# Designing a minibinder against a Syntrophothermus U32 family peptidase

The target is a U32 family peptidase from Syntrophothermus, possibly just one domain of it.

Target sequence: MVDPGDQVFLRVETQNIDFLNRIVEGWDGLGIVSTLDRDQGLVVIRVTPDTKPELLNVVRFLPFPAEVLEQK

Starting binder: GDEPDEDSKDKKERIRSLRAELEYVQPQVKALERLIEELKKKGDDAAAEELLEKLEFWKKIIILFERLIKREEQ

A model of the two together, with the target as the first chain:
Amino acid sequence: MVDPGDQVFLRVETQNIDFLNRIVEGWDGLGIVSTLDRDQGLVVIRVTPDTKPELLNVVRFLPFPAEVLEQK
Amino acid sequence: GDEPDEDSKDKKERIRSLRAELEYVQPQVKALERLIEELKKKGDDAAAEELLEKLEFWKKIIILFERLIKREEQ
């Protein structure tokens, strides 16, 4: 069972999902990307407590719009 | 025969996508560099520092993608 605190949920335009994957997976140990719903642009990135702050910083600086979704 | 296989066609598509993504980022890096310089001239060091972090990040993206393209072309 995955702890919600070790995941980051994003919404991006569908054309940028591959771009996002390449950035996150290309940086050593940043996280593991899973596409939840390609048509809606929903992506989850699995992180650790050590990498979560760096990933959120990456999201701030993505060269395309990305919305961090809050858990409910 | 010895016709190019599916991996060779997929490789060319990956290179094309990577180059398109670089072309999207590179002009923005130049614009960001200009903006940082203007902020420093105005004395807004805090804003300039935040954009410097972004610039460093985008330069890392460019380096990453250039390496991915080089690896694919081998």

All structures and binding outcomes here are computed, and none has been measured.

## Step 1: E21Y/E50A/F57Y

Each step modifies the template, meaning the best design so far. In the starting binder, E21 lies against target F19 and forms a salt bridge with target R22. Binder E50 pairs with target R60, and binder F57 rests on target W27, V58 and F61.

Predicted affinity declines from the template, and the variant cannot be placed reliably. Losing the salt bridges could be responsible, as could adding a hydroxyl to a hydrophobic patch.

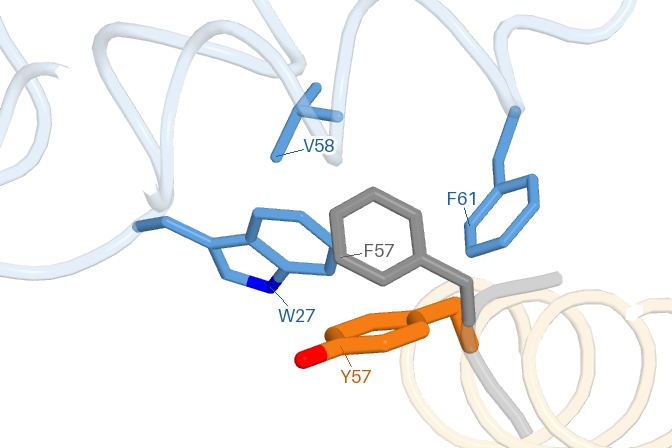
F57Y, laid onto the template's pose, beside target W27, V58 and F61, with the old side chain gray, the new one orange and the target blue. Each close-up shows one of several predicted models, with close polar atoms joined by dashes; only those that persist from model to model count as bonds in the text.

## Step 2: E21H/K54A/W58N

Binder E21 contacts target F19 and R22, and binder K54 leans on target F61. Binder W58 hydrogen-bonds to that residue's backbone and covers target P63.

The modelled hold stays about as it was, so the template stands. H21 keeps F19 and trades the salt bridge for a hydrogen bond to target D18, while A54 still reaches F61. N58 preserves the backbone bond but leaves P63, where binder Q28 now makes contact and bonds to the backbone. Gains and losses may cancel.

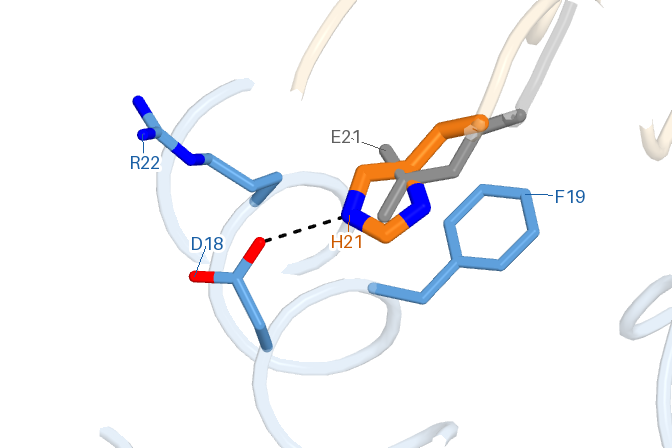
E21H with target D18, F19 and R22.

## Step 3: K54Y/F57K

Binder K54 and F57 both touch target F61, and F57 also meets target W27 and V58.

This variant is predicted to perform far below the template, with no dependable pose. A charged lysine is probably a poor match for that hydrophobic surface, though the bulky tyrosine could also contribute.

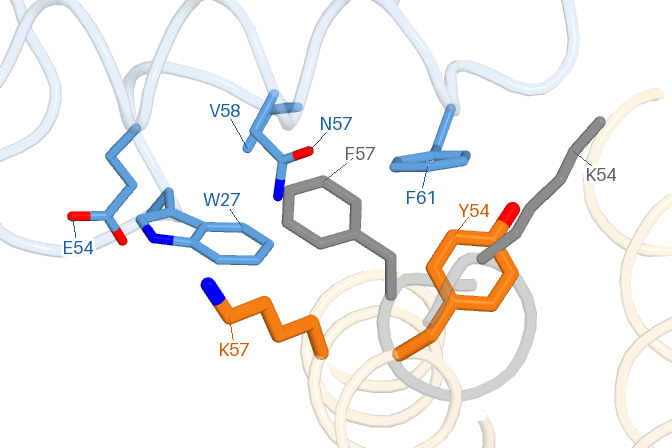
F57K and K54Y with target W27, E54, N57, V58 and F61.

## Step 4: E21V/I61W

Binder E21 sits by target F19 and R22, while binder I61 nestles against target I23, W27 and P63.

The change hurts predicted binding and leaves the pose uncertain. Tryptophan may be too large for this central position, and valine cannot make a polar contact with R22.

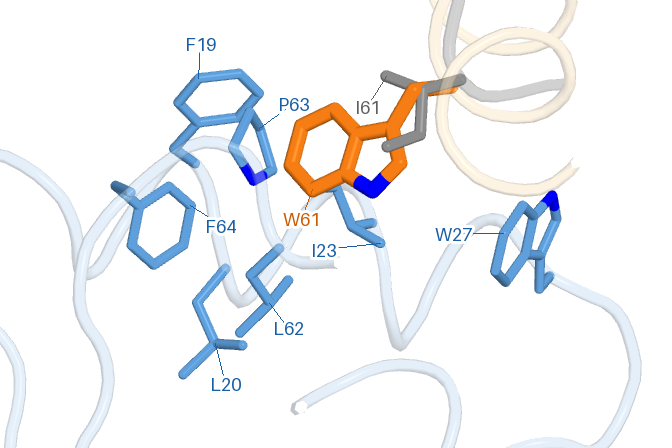
I61W, laid onto the template's pose, among target F19, I23, W27, L62 and P63.

## Step 5: Y24F/K54M

Binder Y24 rests on target P63 and hydrogen-bonds to its backbone. Binder K54 touches target F61.

With these substitutions, modelled binding appears diminished, and no trustworthy pose emerges. Phenylalanine lacks tyrosine's hydrogen-bonding hydroxyl, but that loss cannot be separated from the effect of the methionine.

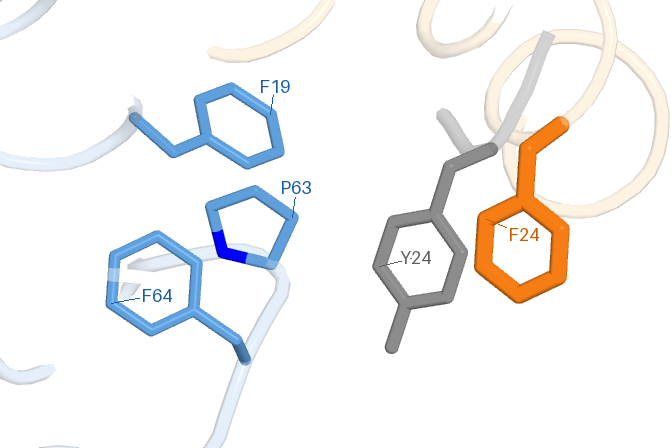
Y24F, laid onto the template's pose, near target F19, P63 and F64.

## Step 6: L18Q/E53T/K60Y

Binder L18, E53 and K60 lie against target R22, F61 and W27, respectively.

Together the substitutions decrease predicted affinity. The binder's placement is too uncertain for contacts to explain why.

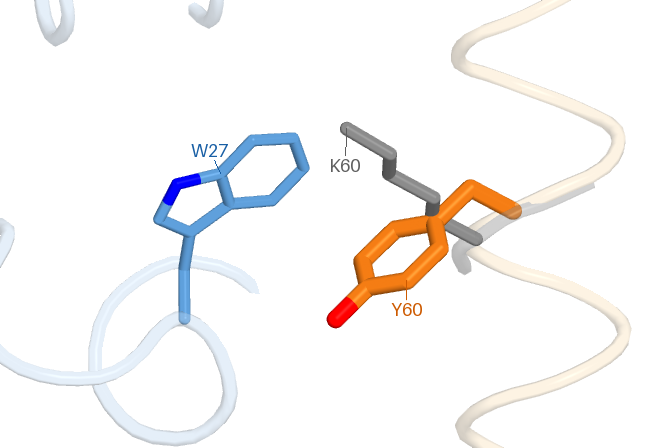
K60Y beside target W27.

## Step 7: F57V/L64I

Binder F57 sits against target W27, V58 and F61, and binder L64 lies over target G26.

Predicted affinity improves greatly, and this becomes the template. V57 keeps the same partners with a much smaller side chain, while I64 reaches W27 as well as G26. Elsewhere, binder S17 gains a hydrogen bond to target R22, binder L68 settles against that arginine, and binder E53 forms a salt bridge with target R60.

The compact, branched side chains may let the binder's second helix seat better, although neither substitution can be credited alone.

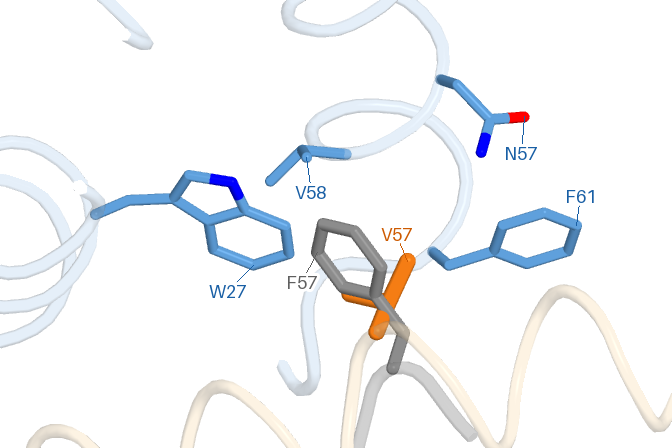
F57V with target W27, N57, V58 and F61.

## Step 8: R14V/K54L

Binder R14 has no consistent contact with the target, and binder K54 leans on target F61.

The pair loosens the modelled hold, so it is dropped. V14 only grazes target R22, and L54 keeps the F61 contact. These contacts do not explain the decline.

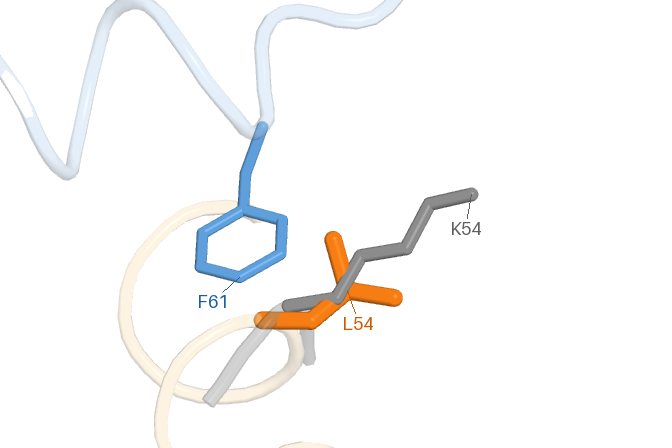
K54L beside target F61.

## Step 9: E21D/W58N

Binder E21 contacts target F19 and pairs with target R22. Binder W58 bonds to the backbone of target F61 and covers target P63.

The variant is predicted to outperform the template and replaces it. The shorter D21 keeps both F19 and the salt bridge, and N58 keeps the backbone bond. Binder V25 gains contact with F19, and binder Q28 touches and hydrogen-bonds to P63, as in step 2.

Removing the tryptophan may give the first helix room to approach. Since W58N also appeared in that neutral step, any benefit seems to depend on the accompanying substitutions.

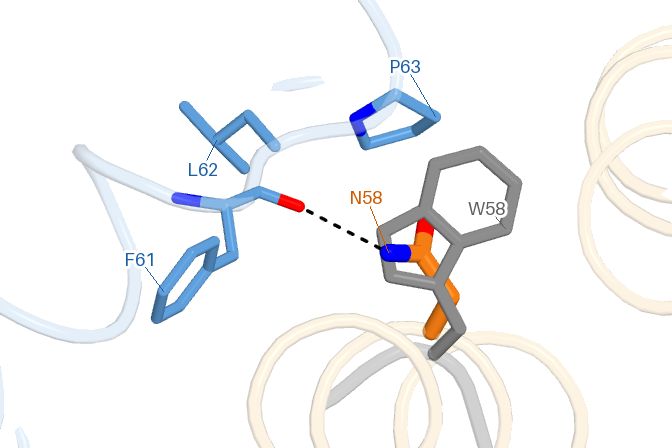
W58N with target F61, L62 and P63.

## Step 10: D21Q/Q28V/K54G

Binder D21 contacts target F19 and R22, binder Q28 touches and bonds to target P63, and binder K54 rests on target F61.

The combination helps predicted binding and is carried forward as the template. Q21 lies against both F19 and R22, with a hydrogen bond replacing the salt bridge. V28 and G54 only brush their former partners, and binder E50 loses a contact with F61.

With so much contact given up, the gain is hard to explain. Glutamine may fit better, or trimming the other side chains may relieve crowding.

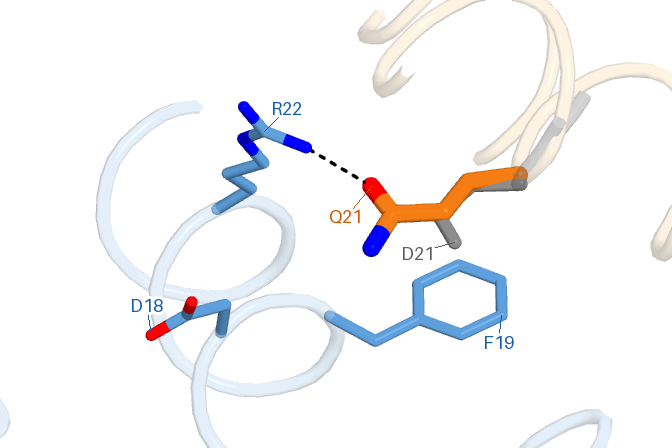
D21Q with target D18, F19 and R22.

## Step 11: L39F/I61L/F65Y

Binder L39 makes no lasting target contact. Binder I61 meets target I23 and P63, and binder F65 lies against target F19, R22 and I23.

Modelled binding appears greatly diminished, with no reliable pose. Leucine's different branching or tyrosine's hydroxyl could upset the hydrophobic center, and F39 might disturb the binder's own fold.

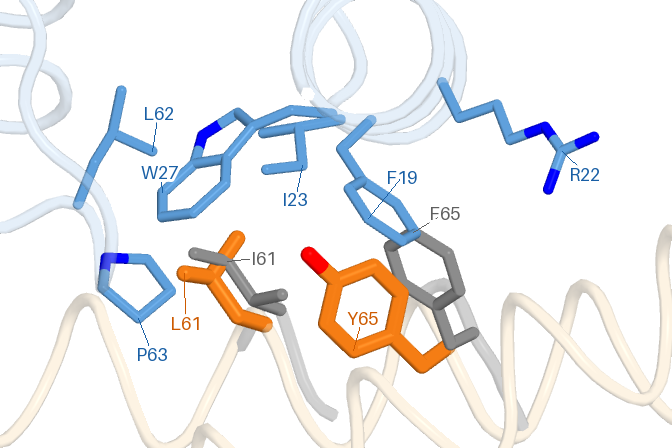
I61L and F65Y among target F19, R22, I23, W27, L62 and P63.

## Step 12: I36V/L68Y

Binder I36 has no regular partner on the target, while binder L68 rests on target R22.

These substitutions do not appreciably alter predicted affinity and are not kept. V36 remains out of contact. Y68 stays on R22 and adds hydrogen bonds to the backbone of target R22 and G26. Such bonds may gain little because they replace bonds to water.

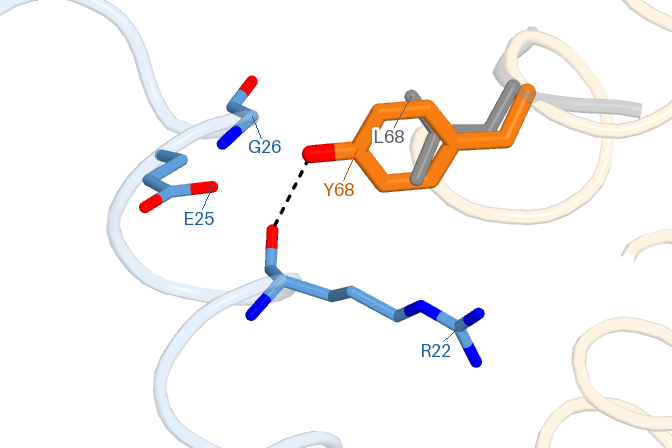
L68Y with target R22, E25 and G26.

## Step 13: S17D/E53Q

Binder S17 hydrogen-bonds to target R22, and binder E53 lies against target F61.

Predicted affinity shows no real departure from the template, which stays. D17 makes only glancing contact with R22 despite their opposite charges, and Q53 keeps F61. Neither the serine's bond nor the glutamate's charge seems essential.

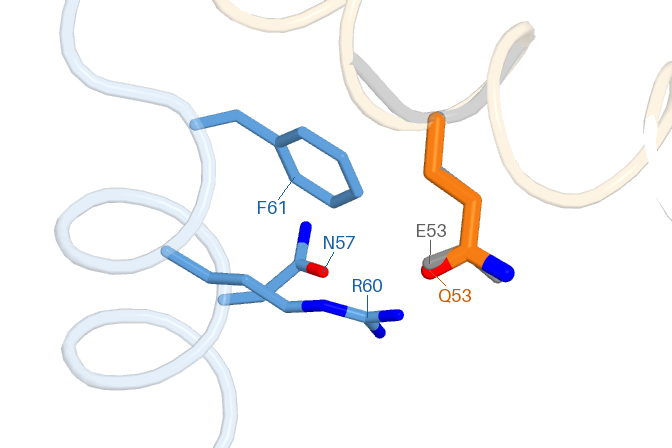
E53Q with target N57, R60 and F61.

## Step 14: Q21D/K60R/L68Y

Binder Q21 touches target F19 and bonds to target R22. Binder K60 lies on target W27, and binder L68 on target R22.

The modelled hold is essentially unchanged, and so is the template. D21 restores the salt bridge, binder R60 stays on W27, and Y68 repeats its backbone bonds. Position 21 apparently accepts either aspartate or glutamine, which cautions against crediting step 10 to glutamine alone.

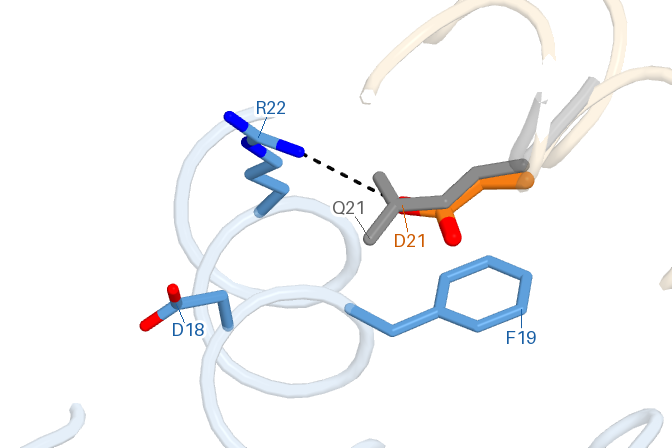
Q21D with target D18, F19 and R22.

## Step 15: V28T/K60R/F65Y

Binder V28 skims target P63, binder K60 rests on target W27, and binder F65 contacts target F19, R22 and I23.

This binder is predicted to underperform the template and is set aside. T28 sits more fully on P63, but binder V25 and I61 both lose that proline. Binder R60 keeps W27, while Y65 loses I23. Weakened hydrophobic packing at the center is a plausible cause.

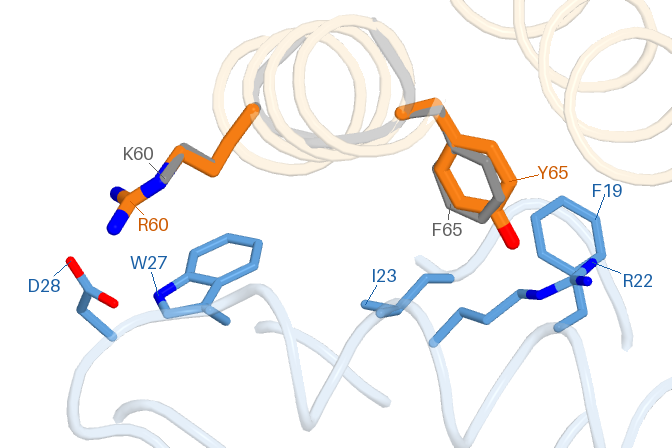
F65Y and K60R with target F19, R22, I23, W27 and D28.

## Step 16: Q21T/N58Y/L68D

Binder Q21 contacts target F19 and R22, binder N58 bonds to the backbone of target F61, and binder L68 leans on target R22.

The change badly hurts predicted binding. Y58 keeps the backbone bond and adds packing against target F61 and P63, D68 forms a salt bridge with R22, and binder I64 reaches target I23. However, T21 scarcely reaches F19, binder Y24 and V25 lose it, and binder S17 loses its bond to R22. Binder R14 also ends up near R22, a like charge.

A large ring at 58, a shorter residue at 21, or both may shift the first helix away from F19.

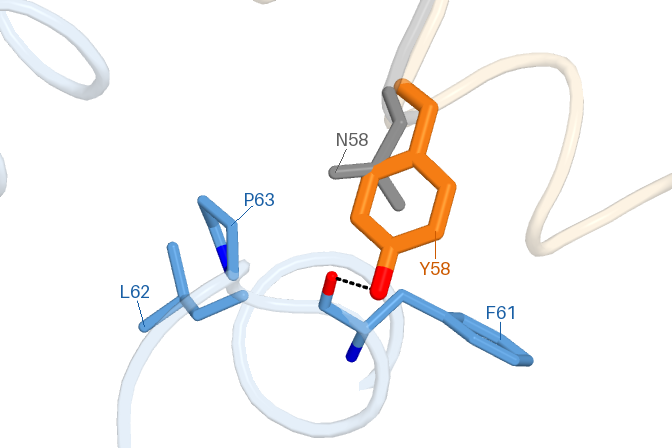
N58Y with target F61, L62 and P63.

## Step 17: Y24V/G54A

Binder Y24 spans target F19 and P63, while binder G54 hardly touches target F61.

Modelled binding appears unaffected, so the template is retained. V24 keeps F19 but gives up P63, and A54 regains F61. Either both changes are minor or they offset each other.

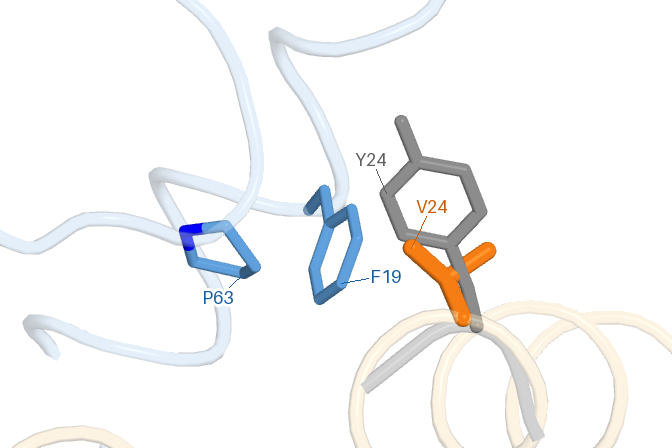
Y24V with target F19 and P63.

## Step 18: K60R/F65Y/L68Y

Binder K60 touches target W27, binder F65 meets target F19, R22 and I23, and binder L68 rests on target R22.

Predicted affinity is about level with the template, which stays. Binder R60 keeps W27, Y65 again loses I23, and Y68 bonds to the backbone of target R22 and G26.

K60R/F65Y is therefore tolerable in this setting. The decline in step 15 may have come from V28T, or Y68 may be compensating here.

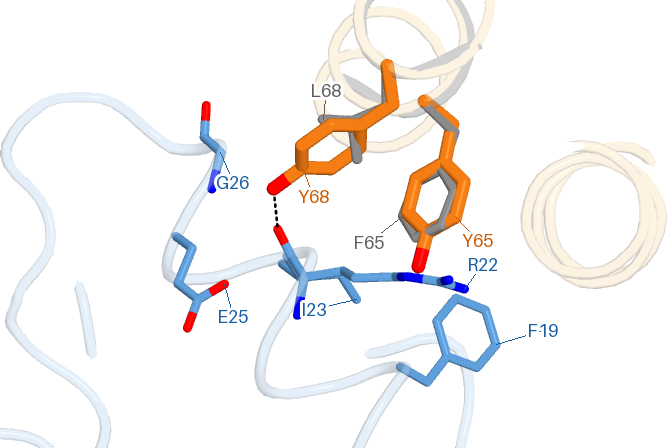
F65Y and L68Y with target F19, R22, I23, E25 and G26.

## What this target wants from a binder

The best design is the one from step 10, carrying E21Q/Q28V/K54G/F57V/W58N/L64I relative to the start. Its interface is modelled with confidence, and its predicted binding is far better than the starting binder's.

Final binder: GDEPDEDSKDKKERIRSLRAQLEYVQPVVKALERLIEELKKKGDDAAAEELLEGLEVNKKIIIIFERLIKREEQ

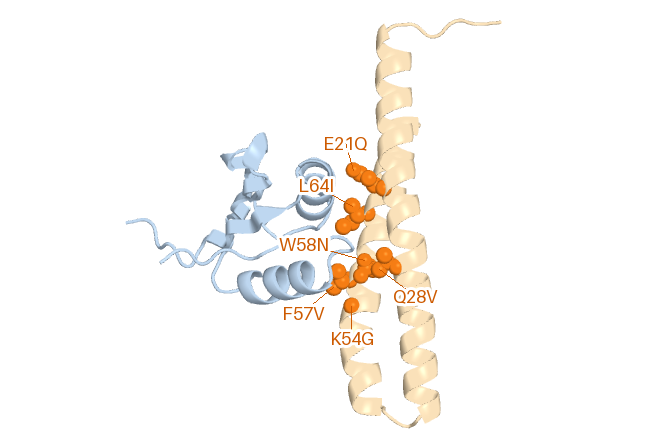
The final complex, with the target pale blue, the binder pale orange and the side chains that differ from the start as orange spheres.

The predictions favor compact hydrophobic side chains along the binder's second helix: V57 against target W27, V58 and F61, I61 against target I23 and P63, and I64 over target G26 and W27. Binder F65 extends this surface to target F19, R22 and I23, while binder Y24 and V25 cover target F19 and P63 from the first helix.

Around that center, they favor aspartate or glutamine at binder position 21 to engage target R22, asparagine at 58 to bond to the backbone of target F61, and glycine or alanine at 54. Binder E50 pairs with target R60. The edges look more forgiving, accepting lysine or arginine at 60 and leucine or tyrosine at 68.

The predictions argue against tyrosine or lysine at binder position 57, replacing I61, large hydrophobic residues at 54, and returning a large ring to 58. Each was tried only alongside other substitutions, so these warnings are tentative. Extra hydrogen bonds or salt bridges do not guarantee better predicted binding, particularly when contact with target F19 or P63 is lost.